A nanobody against a WGR domain-containing protein

The surface covered by this nanobody took in one side of a helix, the strands and loop beside it, and the C-terminal tail of its target, a WGR domain-containing protein from Streptosporangiaceae. Every structure and binding outcome described here was computed, and none was measured.

The target sequence: MVRAIGWELHYRDASANSNKVYRVIVTHRLLITNYAKYGALGQFQFQALPSLAQVRDRAVRITTEKERKGYRASRPVTEFEIALDDYSEVCDGDQGVQRHVRQRILDNLLAAAPELTHD

The starting nanobody: EVQLVESGGGLVQAGGSLRLSCAASGSSVSTNFMGWYRQAPGKQRVVVASITPGGSPGYSNSVKGRFTISRDNAKNTVYLQMNSLKPEDTAVYYCWLLDELFNKYWGQGTQVTVSS

Co-folded model of the target and the binder:
Amino acid sequence: MVRAIGWELHYRDASANSNKVYRVIVTHRLLITNYAKYGALGQFQFQALPSLAQVRDRAVRITTEKERKGYRASRPVTEFEIALDDYSEVCDGDQGVQRHVRQRILDNLLAAAPELTHD
Amino acid sequence: EVQLVESGGGLVQAGGSLRLSCAASGSSVSTNFMGWYRQAPGKQRVVVASITPGGSPGYSNSVKGRFTISRDNAKNTVYLQMNSLKPEDTAVYYCWLLDELFNKYWGQGTQVTVSS
């Protein structure tokens, strides 16, 4: 199992028919981001960076940018695990990662992190 | 070494207010994820509130609209303002910090008791 840290931001604007989430997942070598309509699997990006400090720094900067755009935290920062086989597949390629691997990674984050609200 | 010291707990009547403080040393509140757990007697610790490095707060449904997390970067301190307190809010409240290497730290906790 590989340790991961993840959180979720939510943007909702009923007047614009917008209901979407942005998820950030940090590992010691990879930054994983997920952008989706609420309830959907959405799109993933996987970015290898030279160090954990750089992964974390990039993750925080992306989060701050999304917050400035009106995203609000919808799940807290949470520790969870990614199966070693799944992590090996995401390390090997962005476009080669199968849907069920992406779904398992997401399911592990969502199972570990309770929903939050703002307001 | 990172240290977190909670204070501000006590006994309060239902409907009352308390403000918890978490003074941090050895790490910065402005650059780290921080938050509050609580643990009621005989129960597991649960998340109450969190704040991102960018200052974005989040709350569990049970405290939404009643609790506010905030920080004072100059004092290196995080706060939990608790209003409209209920007996079910009775717990030990723990501050936590997640540093740049994903090490998680907790304080010793501060007891909050809400009487009916």
């Amino acid at each position: 199992m590989v340790r991961a840290i993840g959180w979720e931001l939510h943007y909702r604007d009923a007047s614009a028919n917008s209901n979407k989430v942005y998820r950030v997942i940090v590992t010691h070598r990879l930054l994983i981001t997920n952008y989706a309509k609420y309830g959907a699997l959405g799109q993933f990006q996987f970015q290898a960076l030279p160090s954990l400090a750089q992964v974390r720094d990039r993750a925080v900067r992306i989060t701050t940018e999304k917050e400035r755009k009106g995203y609000r935290a919808s799940r807290p920062v949470t520790e969870f695990e990614i199966a070693l086989d799944d992590y090996s597949e995401v390390c090997d390629g962005d476009q080669g990662v199968q849907r069920h691997v992406r779904q398992r990674i997401l399911d592990n984050l969502l199972a570990a992190a309770p929903e939050l609200t703002h307001d | 070494e990172v240290q977190l010291v909670e204070s501000g707990g006590g006994l309060v009547q239902a409907g009352g207010s308390l403000r918890l403080s978490c003074a941090a040393s050895g790490s910065s509140v402005s650059t780290n994820f921080m938050g509050w757990y609580r643990q009621a007697p005989g129960k597991q610790r649960v998340v109450v509130a969190s704040i991102t490095p960018g200052g974005s707060p989040g709350y569990s449904n049970s405290v939404k609209g009643r609790f506010t997390i905030s920080r004072d970067n100059a004092k290196n301190t995080v706060y939990l303002q608790m209003n409209s307190l209920k007996p079910e809010d009775t717990a030990v409240y723990y501050c936590w910090l997640l540093d740049e290497l994903f090490n998680k730290y907790w304080g010793q906790g501060t007891q909050v008791t809400v009487s009916s």

Numbering runs sequentially along each chain and follows no antibody scheme. All mutations were in the binder, and each mutant was compared with the best so far, the working design.

The binder with N32Y, D99L and K104A was predicted to underperform the starting design. In CDR1, N32 had hydrogen-bonded to target R56, whereas tyrosine only packed against it, and binder T31 and F102 also lost contact with that arginine. The two CDR3 positions had made little contact. A looser hold on R56 may explain the result, though no mutation was isolated.

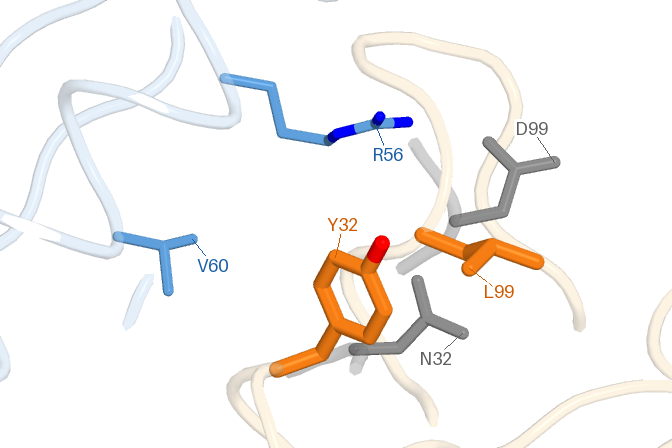
D99L and N32Y near target R56 and V60, with old side chains in gray, new ones in orange and target residues in blue. Only one of the repeated predictions is pictured each time, with dashes for its possible hydrogen bonds; the text counts only contacts that most of the models share.

All told, the T52Y mutant was predicted to bind more strongly. This CDR2 threonine had hydrogen-bonded to target E67. Tyrosine instead packed against target W7, L9 and A73 and hydrogen-bonded to the backbone of E8 and R75, while the binder's G54 and G55 backbone took up E67. A ring tipped with a hydroxyl seemed to suit strands offering both nonpolar side chains and available backbone. This became the working design.

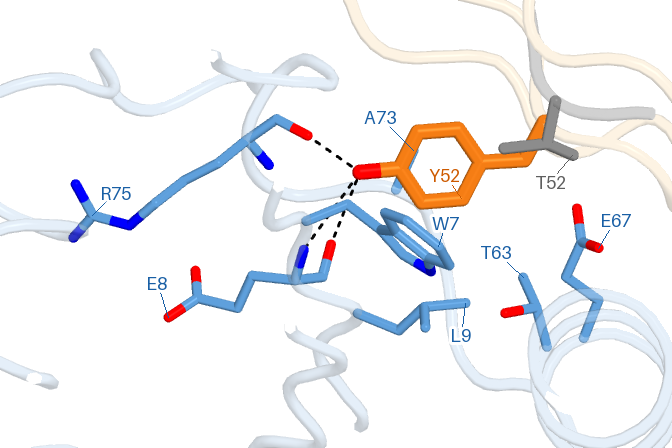
T52Y among target W7, E8, L9, E67, A73 and R75.

When Y52T, G58S and Y59K were introduced into CDR2, the modelled complex was far weaker. Threonine gave up the tyrosine's hold on the strands, S58 only grazed target A73, and K59 lost the backbone hydrogen bonds that Y59 had made with target T117. The binder shifted, plausibly because two anchors went together.

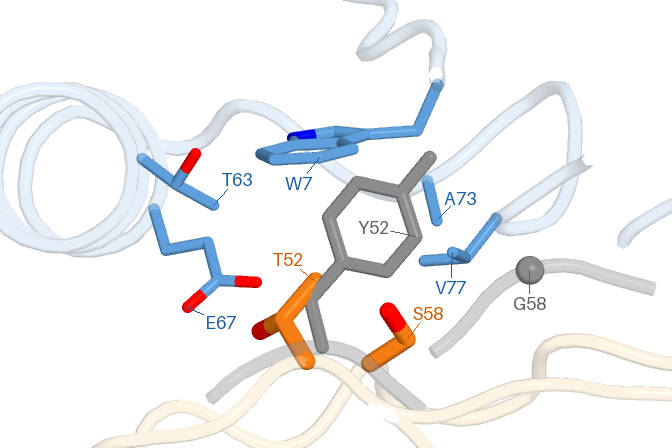
Y52T and G58S near target W7, T63, E67, A73 and V77, with the old binder laid onto the new pose.

The binder with Y59K alone was predicted to fall far short of the working design. The backbone pairing with target T117 again vanished, and as the pose moved, binder N32 let go of target R56. Lysine has the same backbone as tyrosine, so the side chain presumably influenced how the loop sat in this setting.

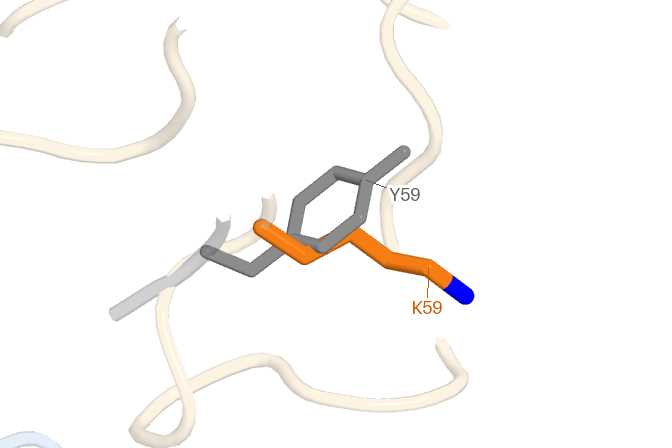
Y59K, with the old binder laid onto the new pose and no target residue close enough to draw.

Overall, the mutant with S56L, D99T and E100V was expected to bind much more weakly. Binder S56 had hydrogen-bonded to target E67 and the backbone of A73, while the two CDR3 acids had only brushed target R56. The mutant could not be placed with confidence, so its contacts offered no explanation.

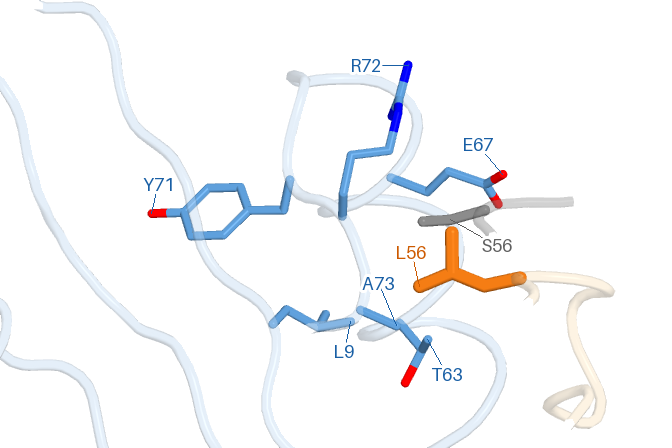
S56L near target L9, E67, Y71, R72 and A73.

With G58S introduced, the predicted complex was weaker. Glycine had lain lightly against target A73, L116 and T117. Serine packed on A73 and L116, but binder Y52 lost its hydrogen bond to the backbone of target E8. Even a small side chain here may have nudged CDR2 out of place.

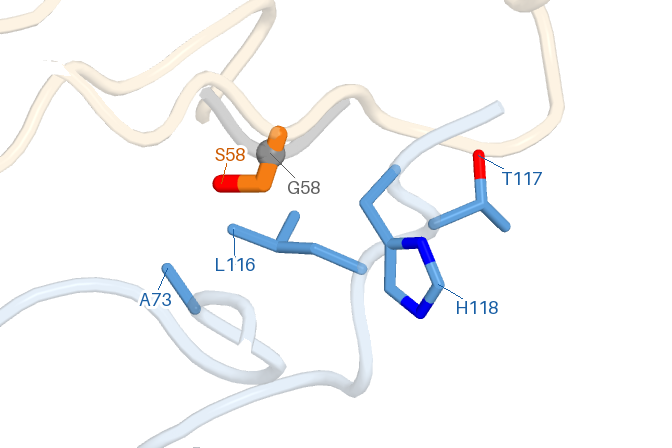
G58S beside target A73, L116, T117 and H118.

The binder with T31I, S56R and Y59L was predicted to underperform the working design by a wide margin. In CDR1, I31 gained a backbone hydrogen bond to target R56. However, the new arginine kept none of the serine's contacts with target E67 and A73, and L59 left target T117. The pose shifted, and the loss could not be assigned to one mutation.

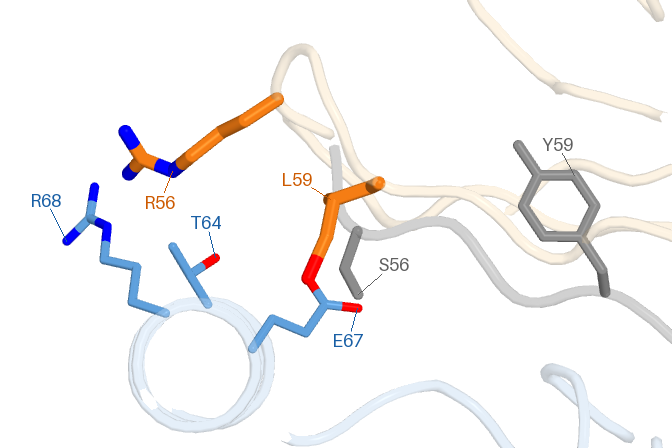
S56R and Y59L near target T64, E67 and R68, with the old binder laid onto the new pose.

Taken together, P53S, Y59L and F102A gave far weaker predicted binding. In CDR3, F102 had packed against target I5, W7, V26, L52 and R56, and of these alanine reached only L52. Serine lost the proline's packing on target V60, and L59 lost the tail. Any of these losses could have contributed.

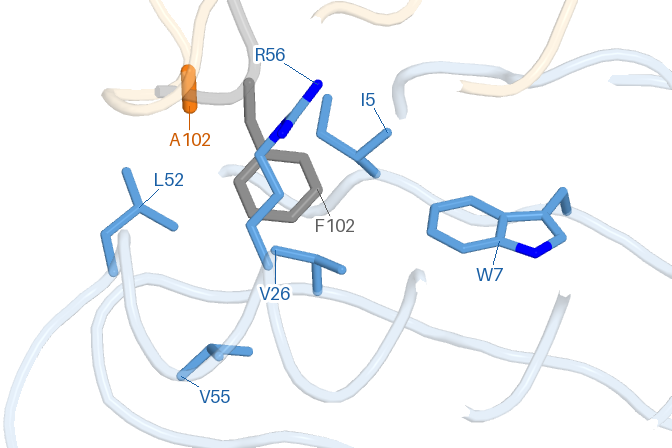
F102A among target I5, W7, V26, L52, V55 and R56.

When S28T, Y52T and N103R were introduced, the computed complex was much weaker. Binder positions 28 and 103 made no lasting contact before or after. T52 returned to target E67 and abandoned the strands, and the backbone of binder G55 and S56 lost E67. The reversal at 52 was the likeliest cause, given what T52Y had done alone.

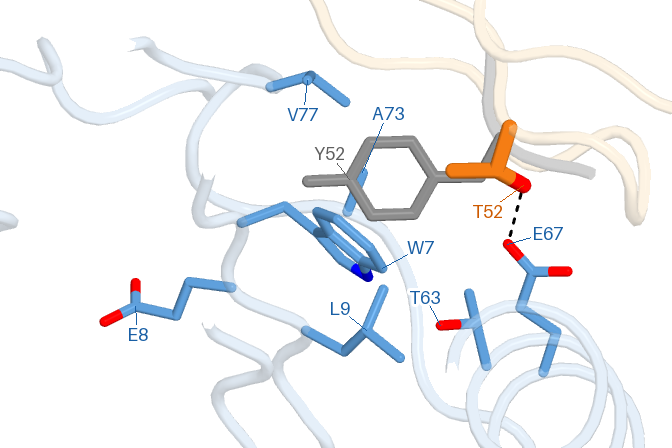
Y52T among target W7, E8, L9, E67 and A73.

The binder with S56Y, Y59N and E100Y was expected to underperform the working design. Y56 packed on target T64 and R68, N59 traded target T117 for a hydrogen bond to E67, and Y100 packed on target V26 and R56. But the pose moved and binder Y52 lost its hydrogen bonds to the strands, which the new contacts apparently did not repay.

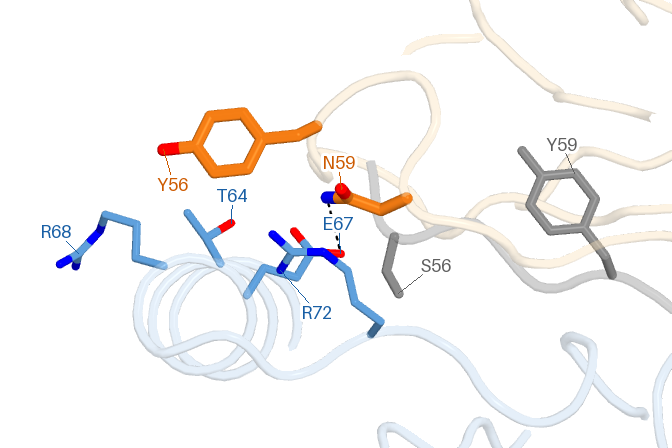
S56Y and Y59N near target T64, E67, R68 and R72, with the old binder laid onto the new pose.

On balance, the F33Y mutant was predicted to bind far more weakly. This CDR1 phenylalanine had packed on target W7, T63 and V77. Tyrosine kept W7 and V77 and hydrogen-bonded to T63, so the contacts did not explain the drop. Burying a hydroxyl there may have been costly.

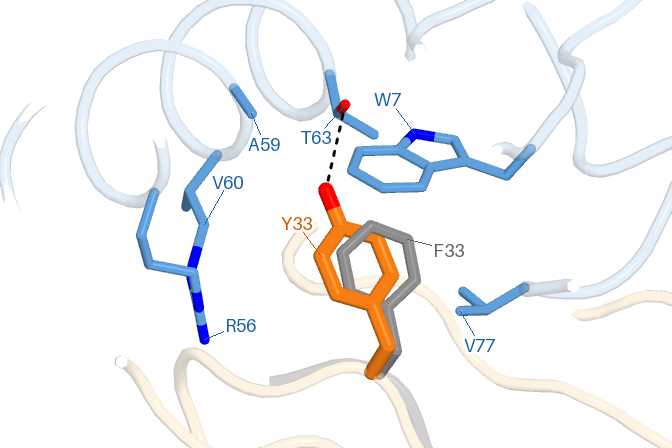
F33Y among target W7, V60, T63 and V77.

When P57F was introduced into CDR2, the predicted complex was tighter. Proline had only skimmed target A73 and H118, whereas F57 made a backbone hydrogen bond to H118. Next door, binder S56 added a hydrogen bond to target E67 and packing on R72. The ring showed no steady packing, so the gain may have come from freeing the backbone of proline's constraint. The working design now carried T52Y and P57F.

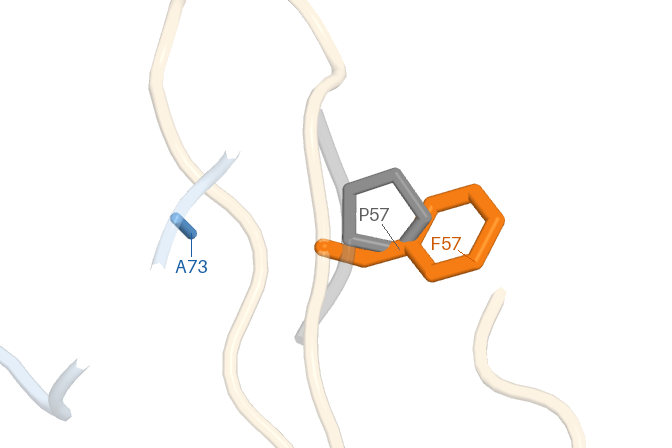
P57F beside target A73.

The binder with F33T was predicted to bind far less well than this new working design. Threonine still touched target V77 but no longer reached W7, and CDR2 lost contacts with target E67 and H118. The missing ring may have supported the neighbouring loop as well.

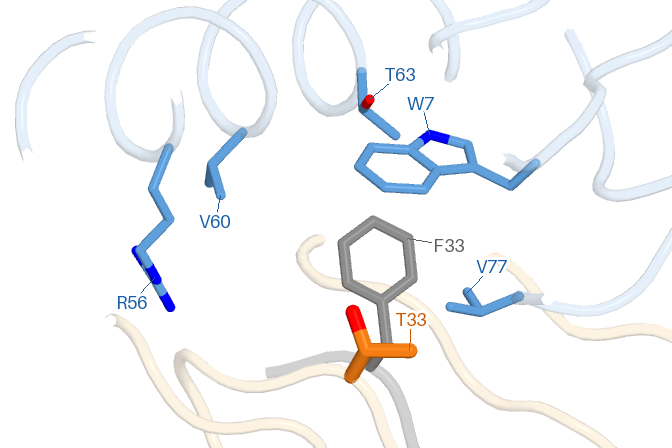
F33T among target W7, V60, T63 and V77.

All told, the S56Y mutant had much weaker modelled binding. Tyrosine added packing on target L9 and A73 but lost the serine's side-chain hydrogen bonds to E67 and the A73 backbone. Binder Y52 also lost target E8 and L9, suggesting that the new ring competed with it for room.

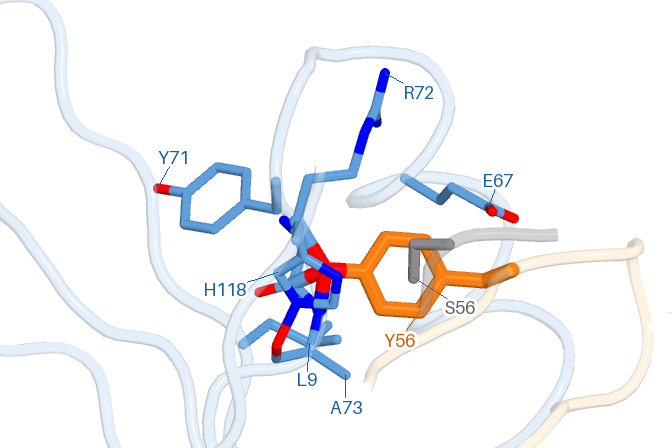
S56Y among target L9, E67, Y71, R72 and A73.

Once F33L was introduced, the predicted complex was far weaker. Leucine held target W7 but lost V77, the pose shifted, and binder Y52 and G55 lost target E67. Alongside the tyrosine and threonine results, this suggested that the site needed both the shape and the nonpolar character of phenylalanine.

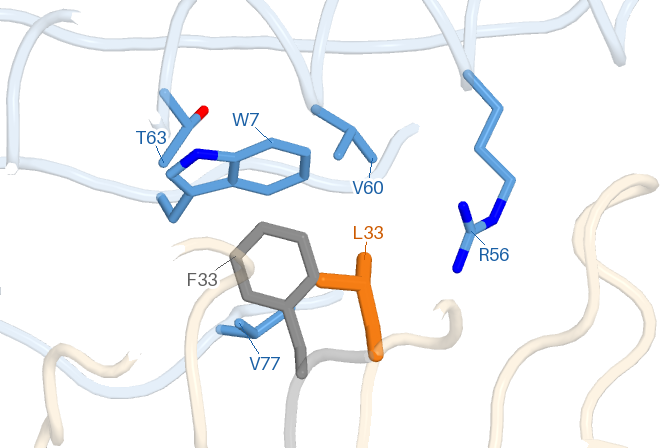
F33L among target W7, V60, T63 and V77.

The binder with S50T, Y59K and L101G was predicted to outbind the working design. This time K59 kept the backbone pairing with target T117, packed on the tail and formed a salt bridge with target D119, which also gained a hydrogen bond from the backbone of binder G65. Binder F57 lost its bond to target H118. Positions 50 in CDR2 and 101 in CDR3 made only glancing contact before and after. Since Y59K alone had fared badly, the lysine probably depended on its partners, on the earlier P57F, or on both. All three mutations joined the working design.

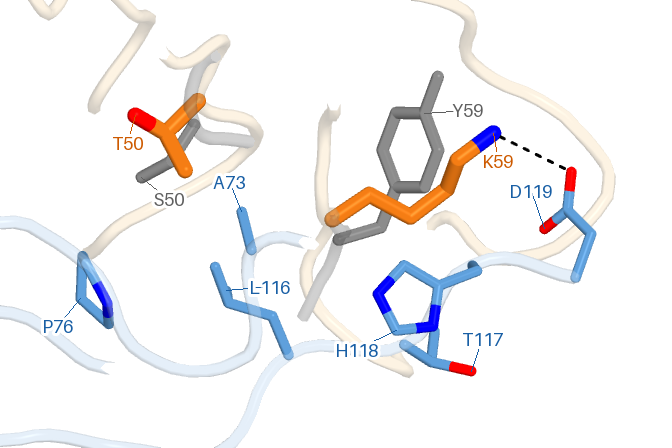
Y59K and S50T near target A73, P76, L116, T117, H118 and D119.

Overall, the P53G mutant was expected to bind much more weakly. Proline had packed on target V60, and glycine made no steady contact. The pose shifted, pulling binder N32 off target R56 and binder F33 off target T63 and V77. Proline likely supplied both a nonpolar contact and stiffness to CDR2.

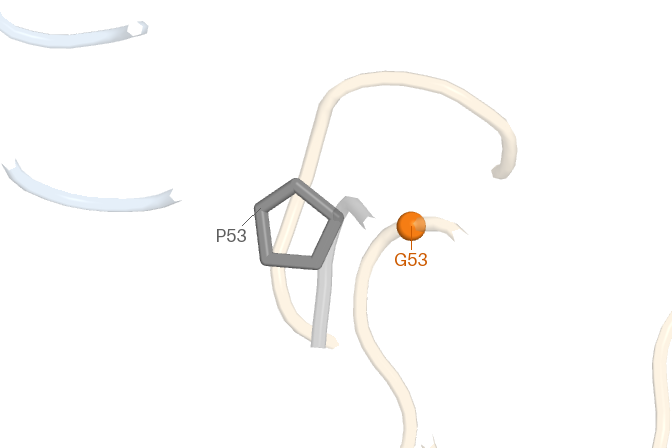
P53G, with the old binder laid onto the new pose and no target residue close enough to draw.

The best design therefore carried S50T, T52Y, P57F, Y59K and L101G. It was predicted to bind far better than the starting nanobody, and its interface was modelled with confidence.

The final sequence: EVQLVESGGGLVQAGGSLRLSCAASGSSVSTNFMGWYRQAPGKQRVVVATIYPGGSFGKSNSVKGRFTISRDNAKNTVYLQMNSLKPEDTAVYYCWLLDEGFNKYWGQGTQVTVSS

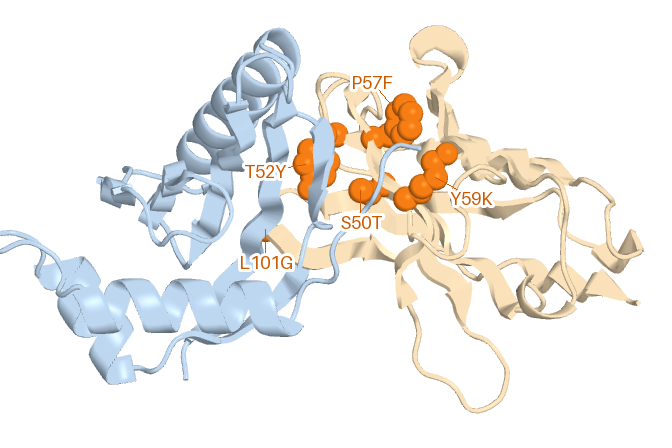
The whole final complex, with the target in pale blue, the binder in pale orange and the side chains that differ from the start as orange spheres.

For this target, the predictions favored aromatic side chains on the strands: tyrosine at binder 52, packing on target W7, L9 and A73 while bonding to the backbone, and phenylalanine at binder 33, bridging target W7 and V77. Along the helix, they favored proline at binder 53 against target V60 and a small, polar serine at binder 56 beside target E67. Binder N32 on target R56 and F102 among target I5, V26 and L52 also carried the interface, although neither was tested alone.

Toward the tail, the predictions favored phenylalanine over proline at binder 57, glycine at 58, and backbone pairing between binder 59 and target T117. Lysine at 59, reaching target D119, was favored only in company with T50, F57 and G101. They disfavored shrinking binder 52 or 53, enlarging 56 or 58, and every replacement tried at 33, and new contacts seldom compensated when the tyrosine at 52 lost its hydrogen bonds to the strands.